Scientist: The target is a DUF2442 domain-containing protein from Pseudomonadota, possibly just one domain of it: MYPSVKHVVPAEDYTLSIDFDNGERGTLDMKPFLDFGVFQRLKDRAAFNRVRVVFDTVEWDTGIDLDPEFVYRKCRLLNTQQSDAPTHISESAKPA

The starting minibinder is: QRRRLRLRIRREDAEAFLEAARRRNRYESRFALRLLLREQGLSPDVILLLPSLSYRELAREARKSKDVDEFIEVAEKIIEEDIEQIRRKEQ

Computed backbone of the complex, before any changes:
Amino acid sequence: MYPSVKHVVPAEDYTLSIDFDNGERGTLDMKPFLDFGVFQRLKDRAAFNRVRVVFDTVEWDTGIDLDPEFVYRKCRLLNTQQSDAPTHISESAKPA
Amino acid sequence: QRRRLRLRIRREDAEAFLEAARRRNRYESRFALRLLLREQGLSPDVILLLPSLSYRELAREARKSKDVDEFIEVAEKIIEEDIEQIRRKEQ
Repeated sequence: MYPSVKHVVPAEDYTLSIDFDNGERGTLDMKPFLDFGVFQRLKDRAAFNRVRVVFDTVEWDTGIDLDPEFVYRKCRLLNTQQSDAPTHISESAKPA
Repeated sequence: QRRRLRLRIRREDAEAFLEAARRRNRYESRFALRLLLREQGLSPDVILLLPSLSYRELAREARKSKDVDEFIEVAEKIIEEDIEQIRRKEQ
């Protein structure tokens, strides 16, 4: 069971601030995914900013939407900012 | 030279996706896609990303397909291509 997205706010750095209906909040960094398929259209900042909550997830005006489990599992929750062994997410290097 | 049989899509999983896509139920379609993908020996990261990447095209092709066998052929191509994209980025 995955919490549903209740509120979403896009940022200029291609992150989404997300509130879930279970009270959790976090950020979803979309940068690692913008090179895949249809997501490449979201590199346009105006397109990235046109995002909204649809049912239990987010959808952009282009028709691109995200799987709800993907959103929840990839979202970095504010109250659980434990680092994986490195302090960066997958491909993007913070100190590099 | 590519062997398309590397994906072993079960007919019942493909039928579940096809039915959900025809009803235009995004939630049921994405859930059915996840079940279909779990039987293929893919890494957890691939299984997590692939539905968001592939869903729109798979749903469109499912609604165009006249039967499950036609859908399976197209689905294998789409899924293989998207898996390669994901694996190339991880490598």

All structures and outcomes here are computed predictions, with no experimental testing behind them.

The first trial is S52R. How does it fare?

Colleague: It ranks worse than the starting design. The binder's Ser52, in helix 3, lies against the target's Leu66 and hydrogen bonds to the backbone of Asp67. With arginine there, the prediction cannot place the binder reliably. A serine that close to the target's main chain probably leaves little room for a long side chain.

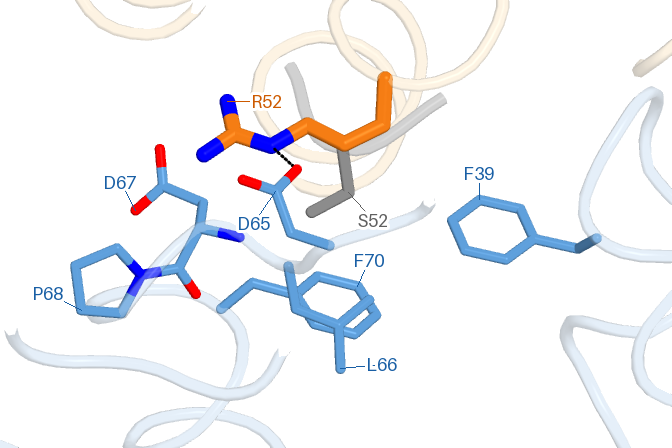
S52R near the target's Asp65, Leu66, Asp67 and Phe70, with the old side chain gray, the new one orange and target residues blue. Here and below, any dashes link polar atoms that lie close in one sampled model; the text follows the consensus of the predictions, so the two can differ.

Scientist: What about L53V, one position along?

Colleague: That comes out behind, again without a dependable pose. The binder's Leu53 rests against the target's Phe36 and Phe39. Valine is also hydrophobic, but it is shorter and branches next to the backbone, so it may fit those rings less well.

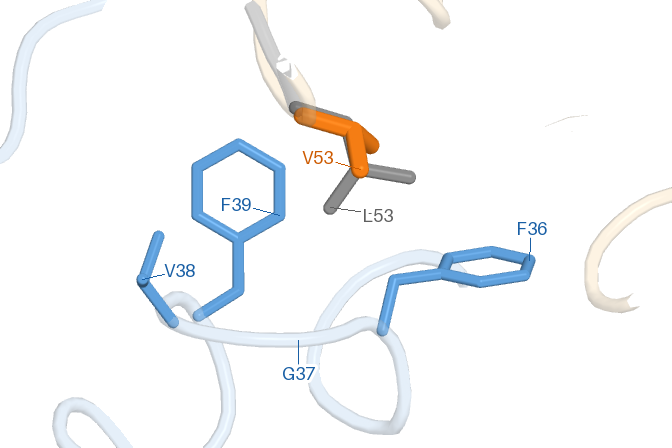
L53V laid onto the earlier design's pose, with the target's Phe36, Gly37, Val38 and Phe39.

Scientist: And L49H together with S52N?

Colleague: The pair ranks worse, and how it would sit on the target is uncertain. The binder's Leu49, also in helix 3, touches three target phenylalanines: Phe33, Phe36 and Phe70. Histidine brings polar atoms to that oily patch, while asparagine adds bulk where Ser52 meets the target's backbone. Either could be responsible, and the starting design remains the parent sequence.

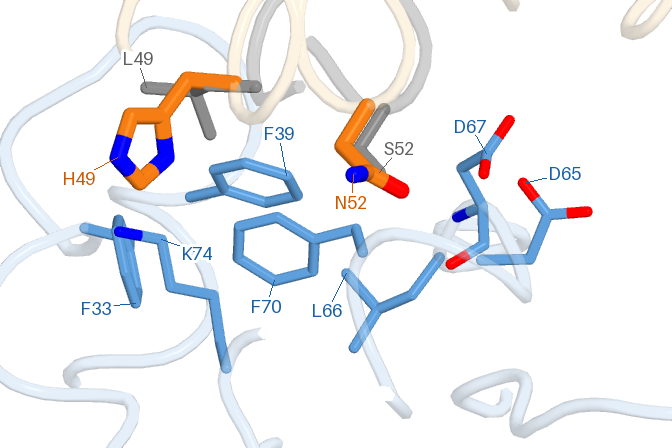
L49H and S52N laid onto the earlier design's pose, near the target's Phe33, Leu66, Asp67 and Phe70.

Scientist: How does R24G with P51S do?

Colleague: It comes out far ahead and becomes the parent sequence. Position 24 is in a binder loop and has no lasting contact with the target as either arginine or glycine. In helix 3, Pro51 simply leans on the target's Asp67, whereas Ser51 keeps that contact and adds a hydrogen bond. The binder's Leu53 also gains the target's Gly37, while its Leu48 loses Lys74.

A hydroxyl is a natural partner for aspartate, and removing proline may relax the helix. But glycine could also help the loop turn, so the credit belongs to the two mutations together.

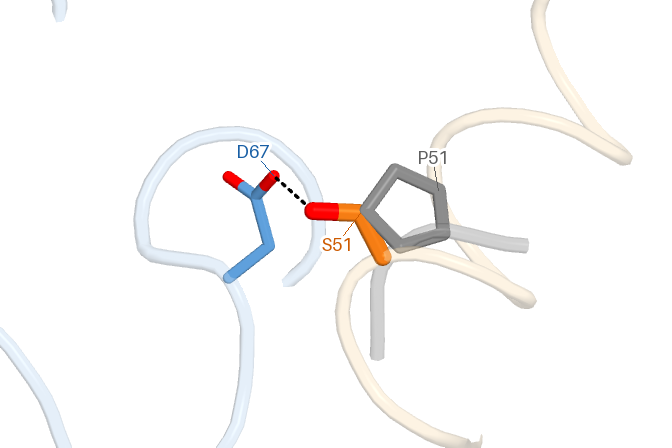
P51S beside the target's Asp67.

Scientist: On that new parent, what do L49I and L53M do together?

Colleague: They rank far worse. The binder's Ile49 keeps the target's Phe33 and Phe36 but misses Phe70, and Met53 keeps Phe36 and Phe39 but misses Gly37. The binder's Lys89 still touches the target's Asp35, though their salt bridge is gone. Both replacements are hydrophobic, which suggests that shape matters here too, but their effects can't be separated.

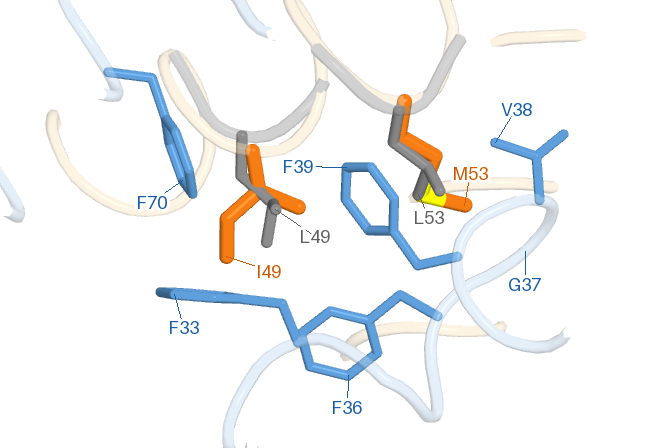
L49I and L53M among the target's Phe33, Phe36, Gly37, Phe39 and Phe70.

Scientist: Suppose L53G is combined with Q85L.

Colleague: That design falls far behind the parent sequence. Where the binder's Leu53 covers the target's Phe36, Gly37 and Phe39, glycine only grazes Val38 and Phe39. In helix 4, the binder's Gln85 hydrogen bonds to the backbone of Gly37, while leucine just brushes Phe36 and Gly37. Hydrophobic packing and a polar link disappear at once, so either loss could matter.

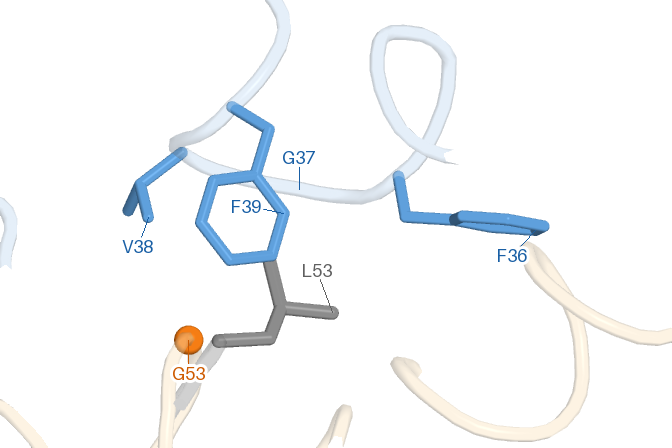
L53G beside the target's Phe36, Gly37, Val38 and Phe39.

Scientist: And Q85L by itself?

Colleague: Alone, it also ranks far worse. The binder's Leu85 again makes only glancing contact with the target's Phe36 and Gly37. Its side chain cannot replace glutamine's hydrogen bond to the backbone, which is the likely cost. This mutation is enough for a large drop, so the previous trial doesn't tell us how much L53G costs.

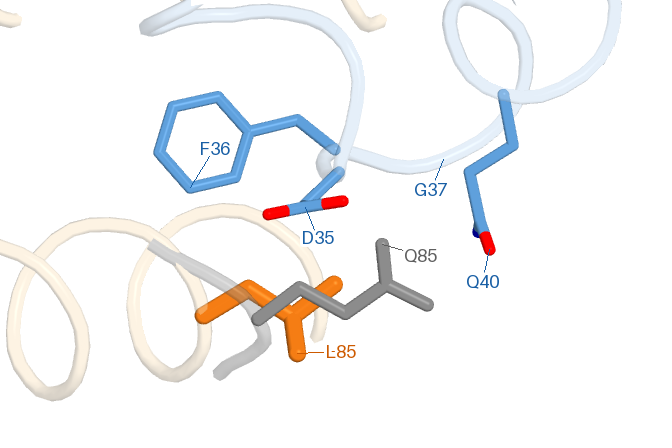
Q85L near the target's Asp35, Phe36, Gly37 and Gln40.

Scientist: What happens with its neighbor, I86L?

Colleague: The prediction puts it behind. Isoleucine and leucine at this helix 4 position both touch the target's Phe36, so the contacts don't explain the difference. Moving the branch point may alter the fit against the ring or within the binder.

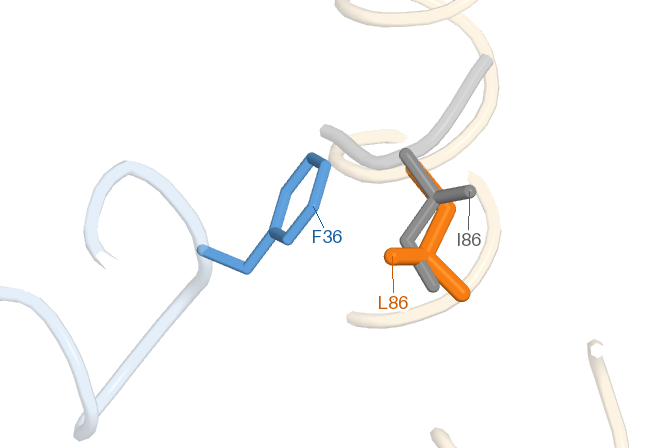
I86L beside the target's Phe36.

Scientist: How about L49M?

Colleague: It ranks far worse. The binder's Met49 still meets the target's Phe33 and Phe36, but trades Phe70 for Phe39. Elsewhere, the binder's Arg34 gains contact with the target's Asp67, and its Lys89 loses the salt bridge to Asp35. My inference is that a flexible, unbranched chain fills this aromatic site less snugly than leucine, even while touching as many rings.

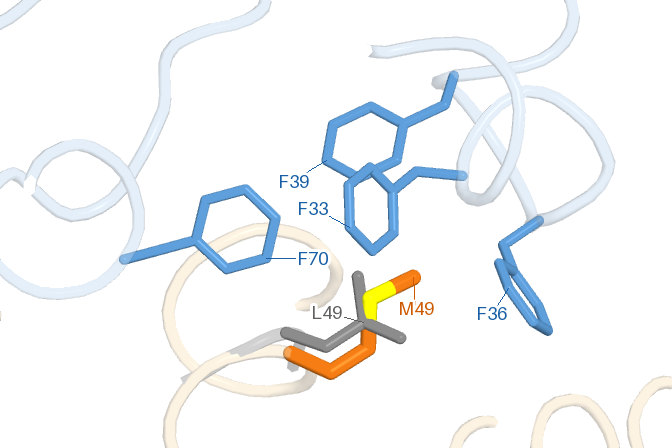
L49M among the target's Phe33, Phe36, Phe39 and Phe70.

Scientist: What does L48V do?

Colleague: It comes out behind. The binder's Leu48, in helix 3, lies along the target's Glu69, Phe70 and Arg73, and valine reaches the same residues. The contacts offer no clear cause, though valine is smaller and generally less comfortable in a helix.

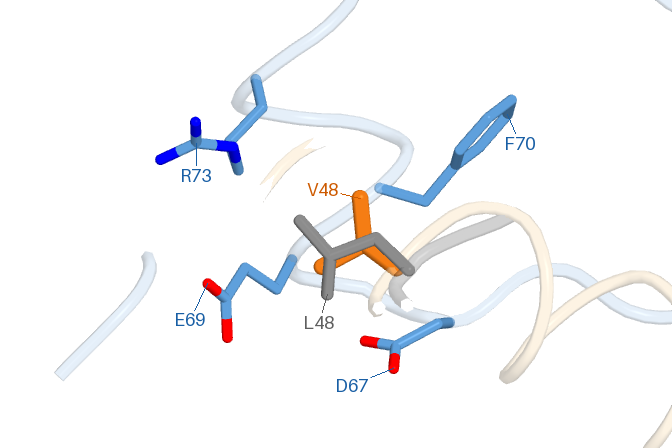
L48V near the target's Asp67, Glu69, Phe70 and Arg73.

Scientist: And a longer side chain there, L48M?

Colleague: That ranks far worse than the parent sequence, although the binder's Met48 also touches the target's Glu69, Phe70 and Arg73. Methionine suits helices well, so helix preference can't account for both results. A preference for leucine's particular shape would fit both, but the contacts don't demonstrate it.

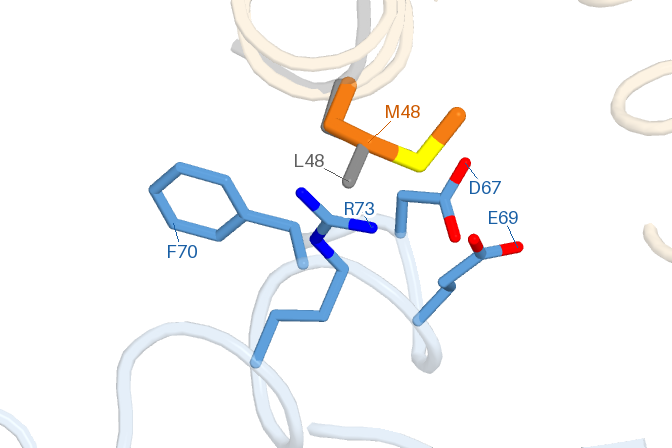
L48M near the target's Asp67, Glu69, Phe70 and Arg73.

Scientist: Where does P44L land?

Colleague: It ranks better and is carried forward into the parent sequence. The binder's Pro44, in helix 3, has no persistent contact with the target, whereas Leu44 reaches the target's Arg73. Arginine has a hydrocarbon stretch below its charged tip that a leucine can rest against, so the gain plausibly comes from extending the contact surface.

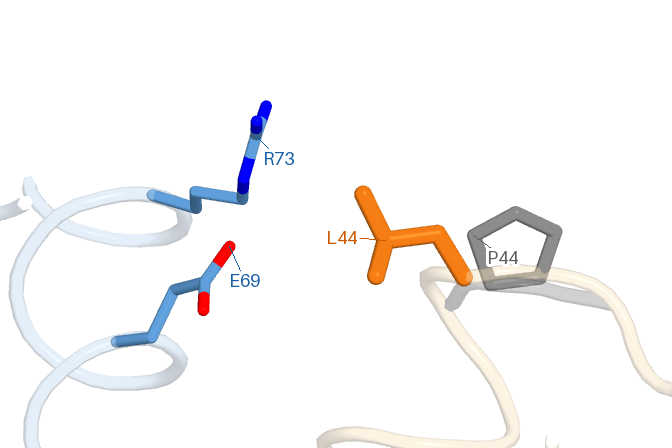
P44L near the target's Glu69 and Arg73.

Scientist: With that in place, what about L49I alone?

Colleague: It comes out behind. As in the earlier pair, the binder's Ile49 holds the target's Phe33 and Phe36 and lets go of Phe70. The binder's Leu44 also loses the target's Arg73, although its Arg26 picks up Phe55. Isoleucine has the same atoms as leucine, which again points to side-chain shape at this site.

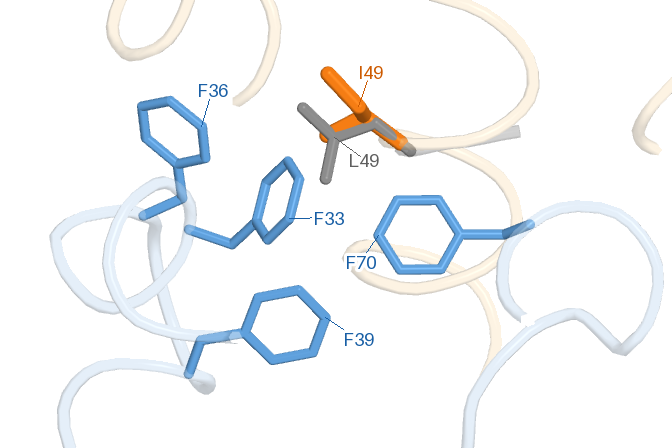
L49I among the target's Phe33, Phe36, Phe39 and Phe70.

Scientist: And L49M paired with L53V?

Colleague: Together they rank far worse. This time the binder's Met49 retains the target's Phe33, Phe36 and Phe70, while Val53 keeps Phe36 and Phe39 but loses Gly37. The binder's Gln85 moves its backbone hydrogen bond from the target's Gly37 to Asp35, its Ser52 gains Phe70, and its Asp45 loses a salt bridge to Lys74.

Each mutation ranks worse alone on an earlier parent, so both may contribute. Keeping Phe70 within reach is evidently not enough to rescue this pair.

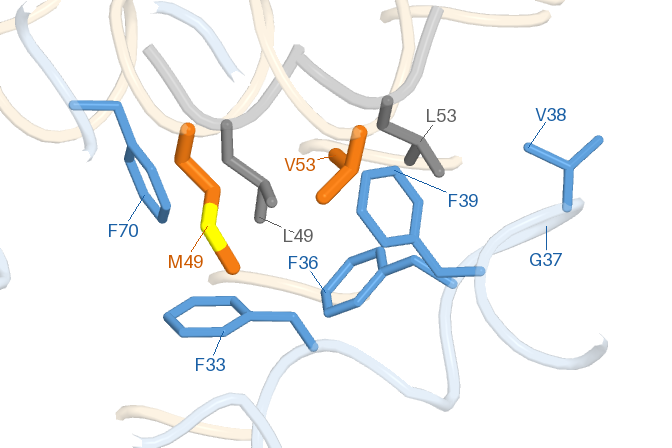
L49M and L53V among the target's Phe33, Phe36, Gly37, Phe39 and Phe70.

Scientist: How does D45E compare?

Colleague: It ranks about level, and the parent sequence keeps aspartate. Either acid at this helix 3 position forms a salt bridge with the target's Lys74. Lysine's flexibility probably accommodates the extra length of glutamate.

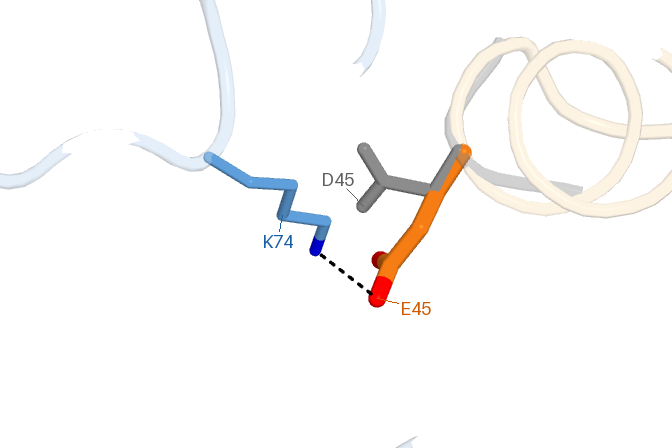
D45E beside the target's Lys74.

Scientist: What about R56Y?

Colleague: That comes out ahead and joins the parent sequence. The binder's Arg56, in helix 3, touches the target's Gly63 but sits close to Arg41, another positive charge. Tyr56 keeps Gly63 and adds the target's Val38 and Ile64. Further contacts appear between binder Arg26 and target Phe55, binder Ser52 and target Phe70, and binder Glu57 and target Val38.

Tyrosine probably helps both by removing a repulsion and by laying a broad ring on hydrophobic residues, though this trial can't apportion the two.

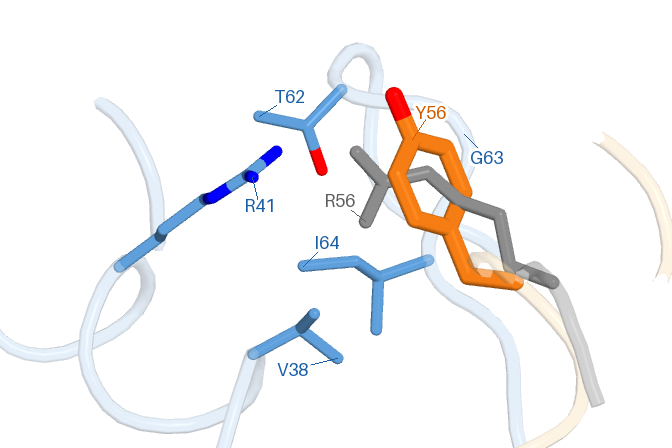
R56Y near the target's Val38, Arg41, Thr62, Gly63 and Ile64.

Scientist: Which design is best overall, then?

Colleague: The one carrying R24G, P44L, P51S and R56Y. It ranks far better than the starting design, and its interface is predicted with confidence. Its sequence is: QRRRLRLRIRREDAEAFLEAARRGNRYESRFALRLLLREQGLSLDVILLLSSLSYYELAREARKSKDVDEFIEVAEKIIEEDIEQIRRKEQ

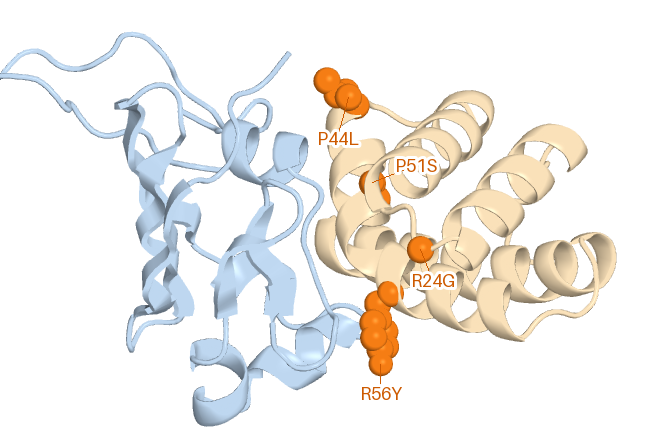
The final complex, with the target pale blue, the binder pale orange and the side chains that differ from the start as orange spheres.

Scientist: So what does this target want from a binder?

Colleague: The predictions favor a closely fitted hydrophobic center on helix 3. The binder's Leu48, Leu49 and Leu53 together cover the target's Phe33, Phe36, Phe39 and Phe70, and no replacement tried matches leucine. In helix 4, isoleucine is preferred to leucine at position 86, against the target's Phe36. At the edges, the predictions favor leucine at binder position 44, against the target's Arg73, and tyrosine at 56, over Val38 and Ile64.

Polar contacts surround that center. The favored design has a small Ser52 bonding to the backbone of the target's Asp67, and Gln85 bonding to the backbone of Gly37. Its Ser51 also bonds to Asp67, though that benefit is only seen together with Gly24. Either acid serves at binder position 45.

In helix 2, the binder's Arg26, Arg30 and Arg34 pair with the target's acidic Glu59, Asp65, Asp67 and Glu69, and its Tyr27 bonds to Asp56. In helix 4, the binder's Lys89 pairs with the target's Asp35. No trial varies these residues, so their importance is inferred from the modelled contacts alone.

The predictions argue against bulk at binder position 52, a positive charge at 56 beside the target's Arg41, and giving up the hydrogen bond at 85. They also discourage treating hydrophobic residues as interchangeable, since valine, isoleucine or methionine in place of the central leucines ranks worse in every trial that includes one.